This notebook follows a nanobody, a single-domain antibody fragment of 115 residues, set against an Hpt domain protein from Bythopirellula. Hpt domains pass phosphate groups along bacterial signalling chains by way of a histidine. Everything here is computed, not measured: structures were predicted, and each mutant's binding was judged from its predicted complex. Residues are numbered straight along each chain, not by an antibody scheme.

Target sequence: MKSTYEASSVKQQHRTDMPDYDLNAALERLGGSRELLRDMIGFYLEDYTILLDRIEDAAEAGDPISLARSAHSLKGLASNFDATEVIEASDATTLAARKSVGLMPEKEIAALSHAASELAEHLQAELDDGEISE

Starting nanobody: QVQLVESGGGLVQAGGSLRLSCAASGFTFSINFMAWYRQAPGKEREWVAAIMFALGTTKYADSVKGRFTISRDNAKNTVYLQMNSLKPEDTAVYYCYVFNDDGYWGQGTQVTVSA

Structure prediction before any mutation:
């Protein structure tokens, strides 16, 4: 069975359920270092729950500045992988926090938490199959 | 006009210490992470240490754990690599790498550890 070992910037998606992230582009930006790519995935898996906890704490405290800051940090982690859904949900959370008057953006926070957790599941699966990559 | 400037390299005896700096400028967006790589003559470039800017989380290659420490100064967009207990095997050109949506490499700084 032929293993997948190359991605191209114009490569057609193999299936309609292709993930919203791009590890081949991330690998290219890392100078081809698969070790660093795996460590960056490890960073995400360790840190995203901490940032989601900070987002929830800021929402409970009614603190939109801390909320926006933590959402922006989560966006930064997801940007390493071009994870569009997390990026967009982080931006939506930040915008809604700035527009809220007395109420925290619960829908946006829930969407961000869901997207971040789904990315974590996909990235964990990639670690499990990392020796096959390329 | 992104610029990465490494400094702090030099010649040191085995067991000694050096501190490398990488100053990043010209970025219009927040930096996502910075890393150090090194390349010895005739060898492939290898990763050494990384720091993720979101929470300051750090990771190290096994060969340098316990001896090297990566840190940053947010006010200066500068990352440091404190290298202690240096060994001749640490002799290499050390390169700074920065990611903020694209990847950028510095010019490198020579570290030479004499026996």
């Amino acid at each position: 069975m032929k293993s997948t070992y190359e991605a191209s910037s114009v490569k057609q998606q193999h299936r309609t359920d292709m993930p919203d992230y791009d590890l081949n582009a991330a690998l290219e930006r890392l100078g081809g270092s698969r070790e660093l790519l795996r460590d960056m995935i490890g960073f995400y898996l360790e840190d995203y729950t901490i940032l989601l906890d900070r987002i929830e704490d800021a929402a409970e405290a009614g603190d939109p500045i801390s909320l926006a800051r933590s959402a922006h940090s989560l966006k930064g982690l997801a940007s390493n992988f071009d994870a569009t859904e997390v990026i967009e949900a982080s931006d939506a959370t930040t915008l809604a926090a700035r527009k809220s008057v007395g109420l925290m953006p619960e829908k946006e926070i829930a969407a961000l938490s869901h997207a971040a957790s789904e990315l974590a599941e996909h990235l964990q699966a990639e670690l499990d199959d990392g020796e096959i990559s390329e | 006009q992104v610029q990465l400037v490494e400094s702090g390299g030099g010649l040191v005896q085995a067991g000694g210490s050096l501190r490398l700096s990488c100053a990043a400028s010209g970025f219009t967006f927040s930096i996502n992470f910075m890393a150090w790589y090194r390349q010895a003559p005739g060898k492939e470039r290898e990763w050494v240490a990384a720091i993720m800017f979101a929470l300051g989380t750090t990771k190290y290659a096994d060969s340098v754990k316990g001896r090297f420490t990566i840190s940053r100064d947010n006010a200066k967009n500068t990352v440091y690599l404190q290298m202690n207990s240096l060994k001749p095997e640490d002799t290499a050109v050390y390169y700074c790498y920065v990611f903020n949506d694209d990847g950028y490499w510095g010019q490198g700084t020579q570290v030479t550890v004499s026996a």

In its predicted pose, the starting design lay across helices of the target, with all three CDR loops in contact. In CDR1, N32 sat against target G76, and F33 against L36 and M40. In CDR2, A50, M52 and T57 gathered around target F43, with M52 also reaching L77. L55 covered D47, I50 and L51, while T57 hydrogen-bonded to D47. K59 formed a salt bridge with target E46 and lay along D39 and F43. In CDR3, Y97 rested on L30, and F99 on R29, S79 and N80. The framework helped too: Y37 hydrogen-bonded to the backbone of L30, and W47 covered E35, L36 and D39.

The first mutant carried three changes: M52F, A54H and D102Q. M52 had touched target F43 and L77, A54 had only brushed L51, S73 and L77, and D102 had grazed R29. Engineered into the best design so far, the three changes were predicted to loosen binding to the target, so the starting design stayed in place. The model gave no trustworthy placement for the new side chains. One possible reason is size, since histidine is much bulkier than the alanine it replaced at a close-fitting spot, but the three changes were not separated.

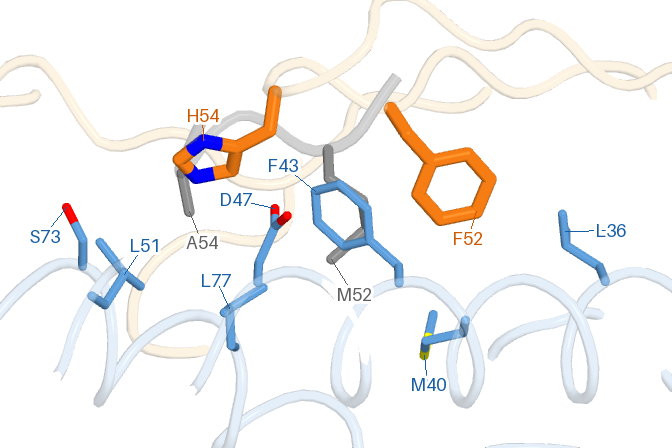
M52F and A54H in CDR2, shown with target residues including F43, L51, S73 and L77; the old side chains are gray, the new ones orange and the target blue. In every panel, a dashed line is a polar contact in that particular model; the text follows the consensus of the predictions, so the two can differ.

The next mutant paired T57S with N100L. T57 had touched target F43 and hydrogen-bonded to D47; N100, in CDR3, had no steady partner on the target. The T57S, N100L mutant should bind the target more tightly than the best design so far, by prediction, and it took over that place. S57 kept both of the contacts T57 had made, and L100 still touched nothing steadily. M52 now reached M40, while A50 let go of F43. Serine keeps the hydroxyl of threonine without its methyl group, which fits the unchanged hydrogen bond, but the contacts do not explain the gain.

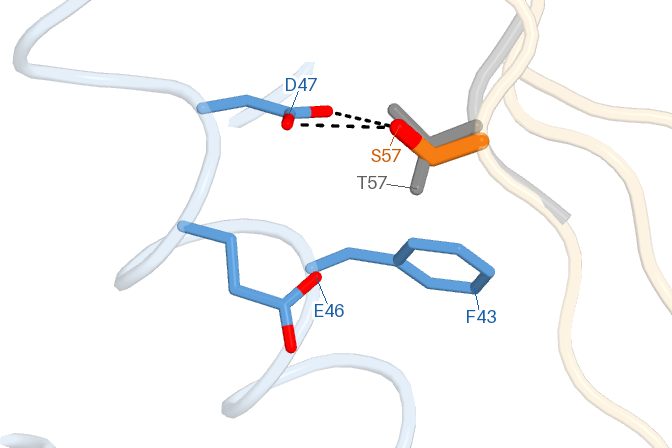
T57S beside target F43, E46 and D47.

Then came S30R, N32D and Y97F. In the best design so far, S30 hydrogen-bonded to target H72. N32 hydrogen-bonded to N80 and to the backbone of G76, which it also touched, and Y97 hydrogen-bonded to the backbone of R29. In this binder, the three changes together were predicted to reduce binding greatly, and they were not kept. R30 merely skimmed S73, D32 skimmed G76, and F97 lay on L30 with no hydrogen bond. A50 and F33 picked up F43, but that did not make up the difference. The likely cause is the loss of polar contacts at all three positions; phenylalanine, for one, lacks the hydroxyl of tyrosine.

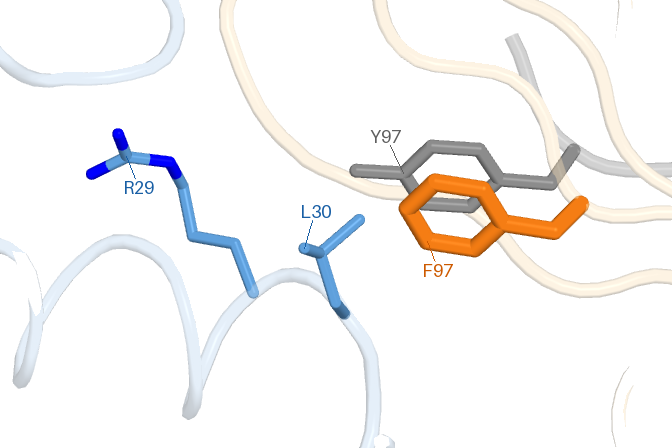
Y97F in CDR3, with target R29 and L30.

S57A and K59Q followed. S57 touched target F43 and hydrogen-bonded to D47, while K59 held its salt bridge with E46 and lay against D39 and F43. Engineered into the best design so far, this pair was predicted to loosen binding to the target severely, and the design was left unchanged. The model did not settle on a reliable position for either new residue. Still, alanine cannot offer a side-chain hydrogen bond and glutamine carries no charge, so both changes probably gave up something useful facing the acidic D47 and E46.

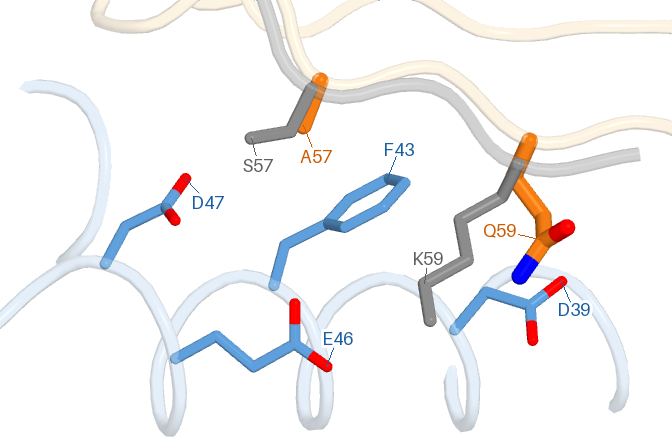
S57A and K59Q, with target D39, F43, E46 and D47.

The next mutant combined F33E, L55P and T58E. F33 touched target L30, M40 and N80; L55 covered D47, I50 and L51; T58 just brushed F43. The F33E, L55P, T58E mutant should bind the target less tightly than the best design so far, according to the prediction, and it was dropped. The nanobody also settled in a different pose, where E33 hydrogen-bonded to target Y5 and to the backbone of S8, and neither P55 nor E58 held a steady contact. A charged glutamate is a poor stand-in for phenylalanine among L30 and M40, which may be why the original site was abandoned.

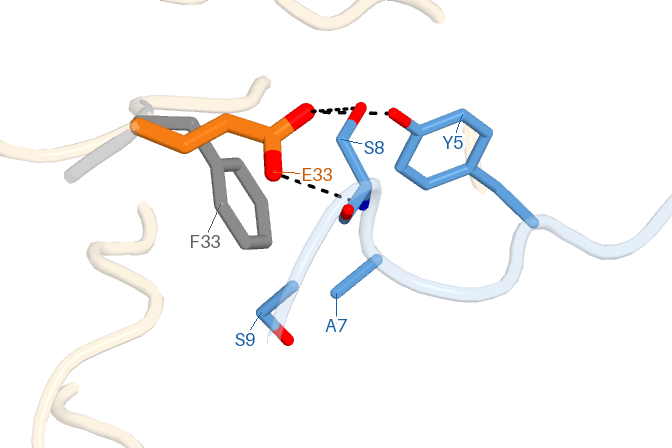
F33E in its new surroundings, with target Y5, A7, S8 and S9; the old binder is laid onto the new pose.

M52E and T58F were tried together. M52 touched target M40 and F43, and T58 grazed F43. In this binder, M52E with T58F was predicted to leave binding about the same, and the best design so far was retained. E52 lay against F43 and L77 but brought its negative charge near that of D47, and F58 still only grazed F43. The retained contact with F43 may have offset the unfavorable charge.

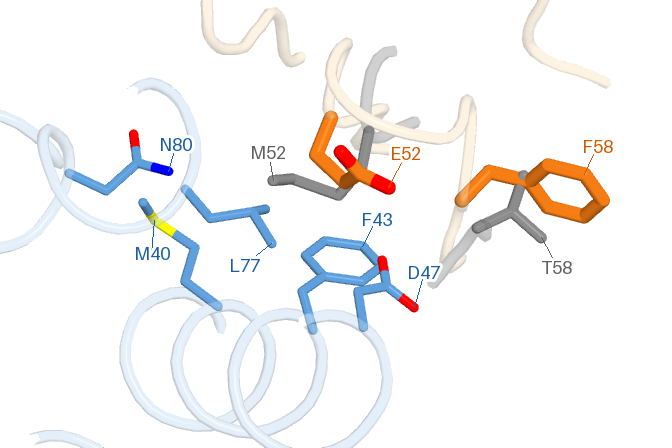
M52E and T58F, with target M40, F43, D47, L77 and N80.

The following mutant held T58A and D102G. T58 grazed target F43, and D102 grazed R29. Engineered into the best design so far, the two changes were predicted to preserve binding to the target at about the same level, and neither was carried forward. A58 brushed F43 much as threonine had, and G102 touched nothing steadily. Both original contacts were slight, so little was probably at stake.

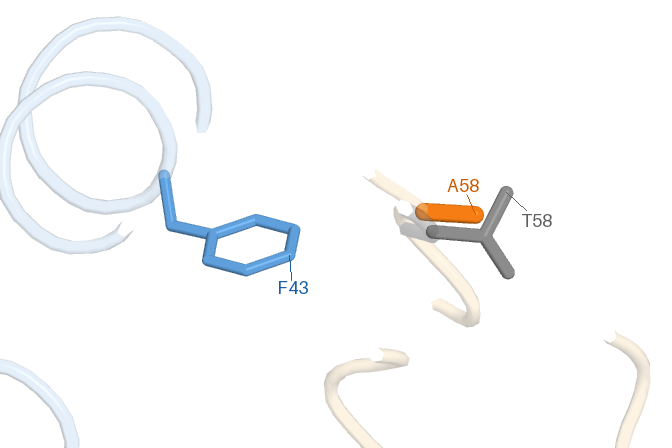
T58A beside target F43.

S30L, F33L and Y97Q came next. S30 hydrogen-bonded to target H72, F33 touched L30, M40 and N80, and Y97 hydrogen-bonded to the backbone of R29. The S30L, F33L, Y97Q mutant should bind the target far less tightly than the best design so far, as modelled, and that design stood. None of the three new side chains could be placed with confidence. Leucine at position 30 has no polar group to offer H72, which may account for part of the loss.

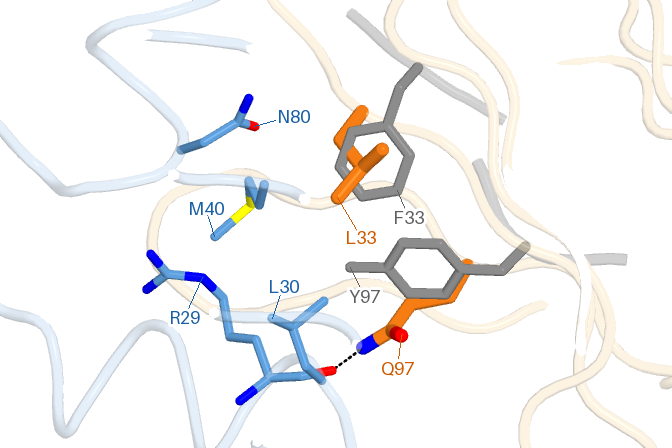
F33L and Y97Q, with target R29, L30, M40 and N80.

A54V and K59Y were paired next. A54 brushed target L51 and S73; K59 held the salt bridge with E46 and lay on D39 and F43. In this binder, the pair was predicted to reduce binding, and it was not adopted. Y59 found L36, M40 and F43, but the salt bridge was gone. V54 had no steady contact, F33 lost M40, and S57 lost both F43 and its hydrogen bond to D47. The aromatic contacts of tyrosine apparently did not repay the lost charge pairing and the losses around it.

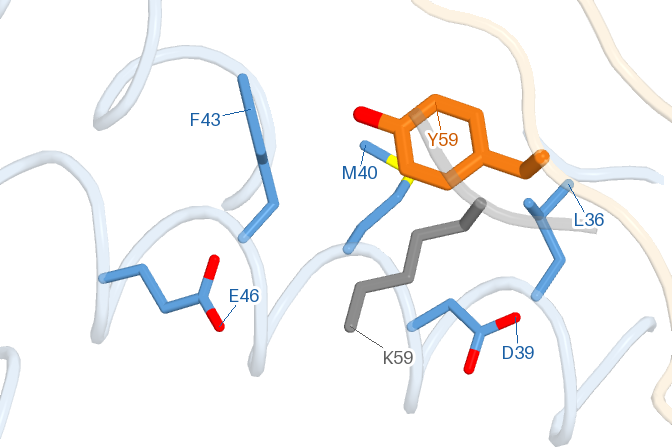
K59Y, with target L36, D39, M40, F43 and E46.

A54Y was then combined with S57A. A54 brushed target L51 and S73, and S57 touched F43 and hydrogen-bonded to D47. Engineered into the best design so far, they were predicted to loosen binding to the target drastically, so nothing was carried over. The new side chains had no dependable position. Tyrosine is far larger than alanine and may not have fitted, while A57 again lacked the hydroxyl.

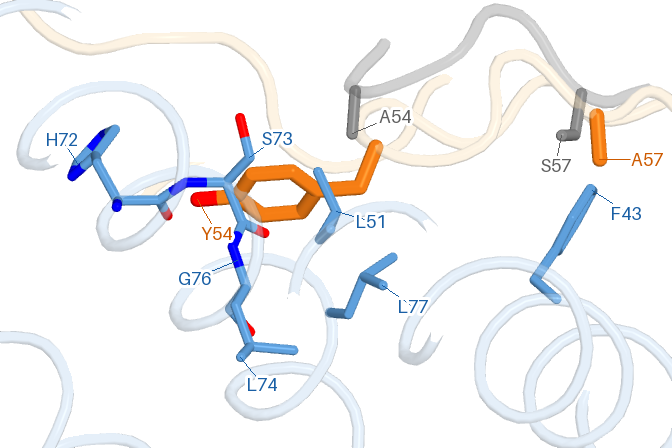
A54Y and S57A laid onto the earlier design's pose, with target residues including F43, L51, S73 and L77.

S30D was joined with T58A. S30 hydrogen-bonded to target H72, and T58 grazed F43. The S30D, T58A mutant should bind the target far more tightly than the best design so far, by prediction, and it became the new one. D30 kept the hydrogen bond to H72, and A58 still grazed F43. Elsewhere, A50 regained F43, K59 reached G42, and the backbone of D62 hydrogen-bonded to E35. Aspartate's negative charge may suit a histidine partner better than neutral serine. T58A had made little difference alongside D102G, which points toward S30D without proving it.

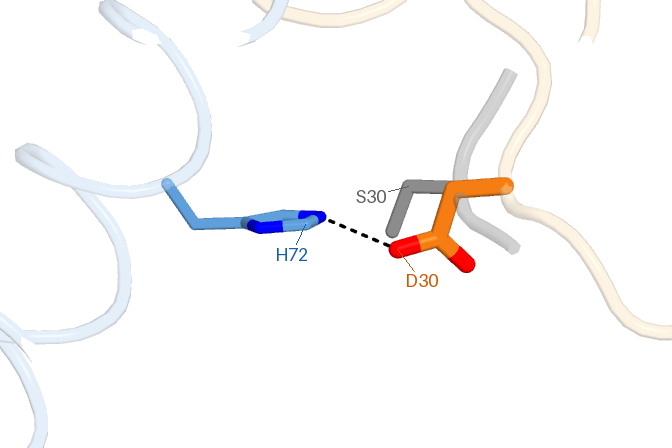
S30D beside target H72.

L55T and G103P followed. L55 covered target D47, I50 and L51, and G103 had no steady contact. In this binder, the two changes were predicted to reduce binding greatly, and both were set aside. T55 hydrogen-bonded to D47 and touched I50 but lost L51, while P103 gained R29. The backbone of A54 also hydrogen-bonded to R54. Against that, F33 lost L30, M52 lost M40 and Y97 lost its hydrogen bond to R29, and these scattered losses probably outweighed the gains.

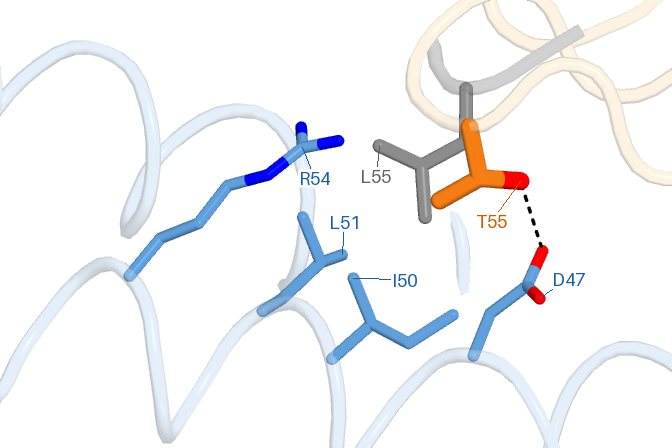
L55T, with target D47, I50, L51 and R54.

L55S was tried with D102G. L55 covered target D47, I50 and L51, and D102 grazed R29. Engineered into the best design so far, the pair was predicted to loosen binding to the target by a wide margin, and that design remained. S55 hydrogen-bonded to D47 but touched neither I50 nor L51, G102 had no steady contact, M52 lost M40, and S57 lost its own bond to D47. Small, polar serine probably could not replace the greasy surface of leucine.

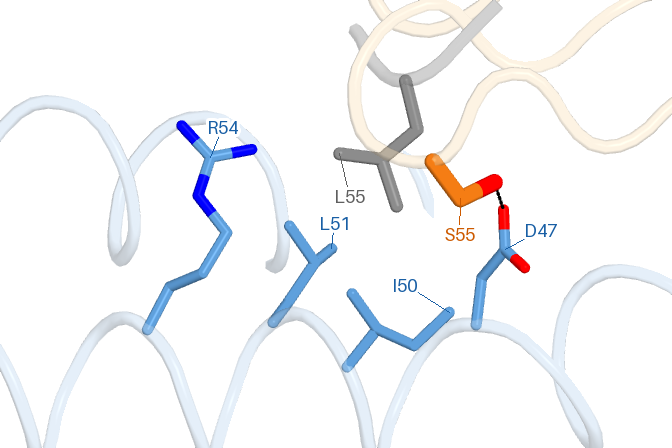
L55S from the mutant with D102G, beside target D47, I50, L51 and R54.

L55S returned, this time with A58T. L55 had the same three target partners, D47, I50 and L51, and A58 only skimmed F43. The L55S, A58T mutant should bind the target much less tightly than the best design so far, on the model's evidence, and it was passed over. Neither new residue had a position worth reading. Losing leucine's nonpolar bulk remains the likeliest reason.

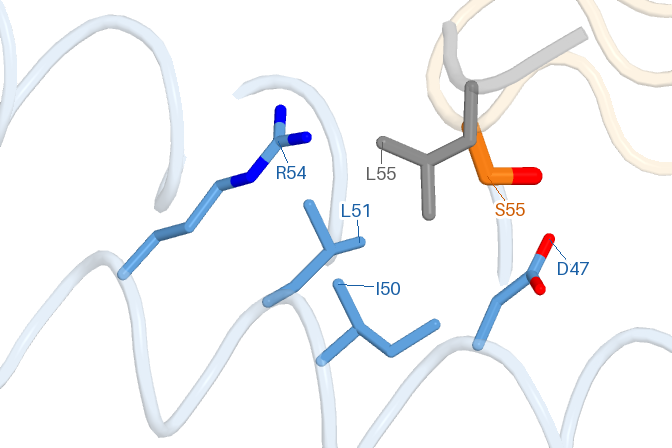
L55S from the mutant with A58T, laid onto the earlier design's pose near target D47, I50, L51 and R54.

Next came L55G and L100N. L55 again covered target D47, I50 and L51, while L100 had no steady contact. In this binder, L55G with L100N was predicted to reduce binding severely, leaving the best design so far in place. The new residues could not be located reliably. Glycine has no side chain with which to cover I50 and L51, a plausible cause, though L100N was not tested apart.

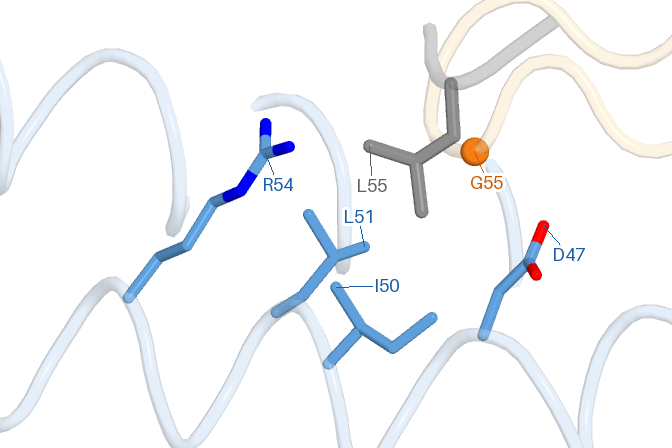
L55G laid onto the earlier design's pose, with target D47, I50, L51 and R54.

The last mutant joined F53W to L55T and G103P. F53 and G103 had no steady target contact, and L55 covered D47, I50 and L51. Engineered into the best design so far, the three changes were predicted to tighten binding to the target, and they were carried forward. T55 hydrogen-bonded to D47 and touched L51, P103 lay on R29, and the backbone of A54 hydrogen-bonded to R54. W53 itself touched nothing steadily. Since L55T and G103P without F53W had fared far worse, tryptophan seems to matter in their company, but its contacts do not show how.

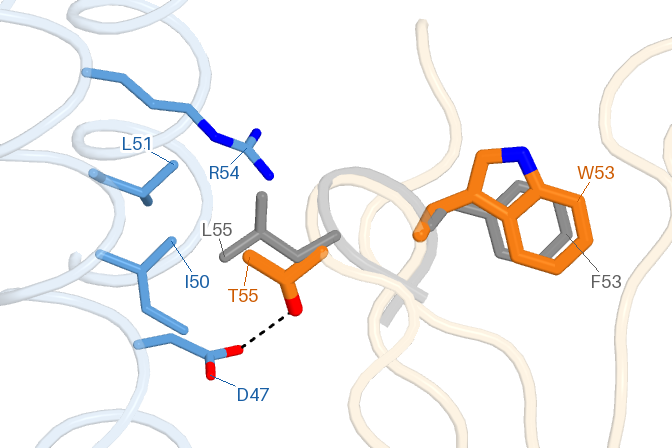
F53W and L55T, with target D47, I50, L51 and R54.

That mutant was the overall best, predicted to bind far more tightly than the starting design. It carried S30D, F53W, L55T, T57S, T58A, N100L and G103P.

Final nanobody: QVQLVESGGGLVQAGGSLRLSCAASGFTFDINFMAWYRQAPGKEREWVAAIMWATGSAKYADSVKGRFTISRDNAKNTVYLQMNSLKPEDTAVYYCYVFLDDPYWGQGTQVTVSA

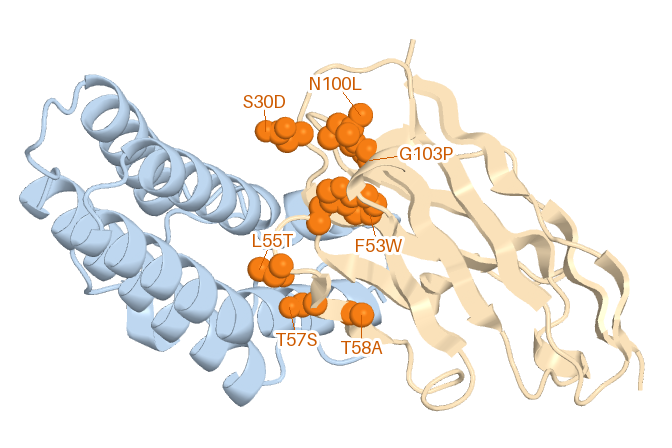
The whole final complex, with the target pale blue, the binder pale orange and the side chains that differ from the start as orange spheres.

For this target, the predictions favor a binder that surrounds F43 and answers the nearby acidic residues. At position 59 they favor lysine, which pairs with target E46; glutamine and tyrosine appeared only in weaker mutants. At 57 they favor a small hydroxyl residue, serine or threonine, to reach D47, and both mutants with alanine there did far worse.

In CDR1, they favor aspartate at 30 facing H72, asparagine at 32 near G76 and N80, and phenylalanine at 33 among L30, M40 and N80. In CDR3, tyrosine at 97 is favored for its bond to the backbone of R29. The alternatives at these four positions came in groups, so their separate costs are uncertain.

Position 55 depends on its neighbors. Leucine served well over I50 and L51, while serine, glycine and proline all came in weaker mutants. Threonine was favored only with W53 and P103 both present. Position 54 seems best left as alanine, since histidine, valine and tyrosine all appeared in losing mutants. Position 52 is less strict, as glutamate passed there alongside T58F, and 58 accepted threonine, alanine or phenylalanine. What to avoid, on these predictions, is a negative charge at 33, a lost hydroxyl at 57, or a lost positive charge at 59.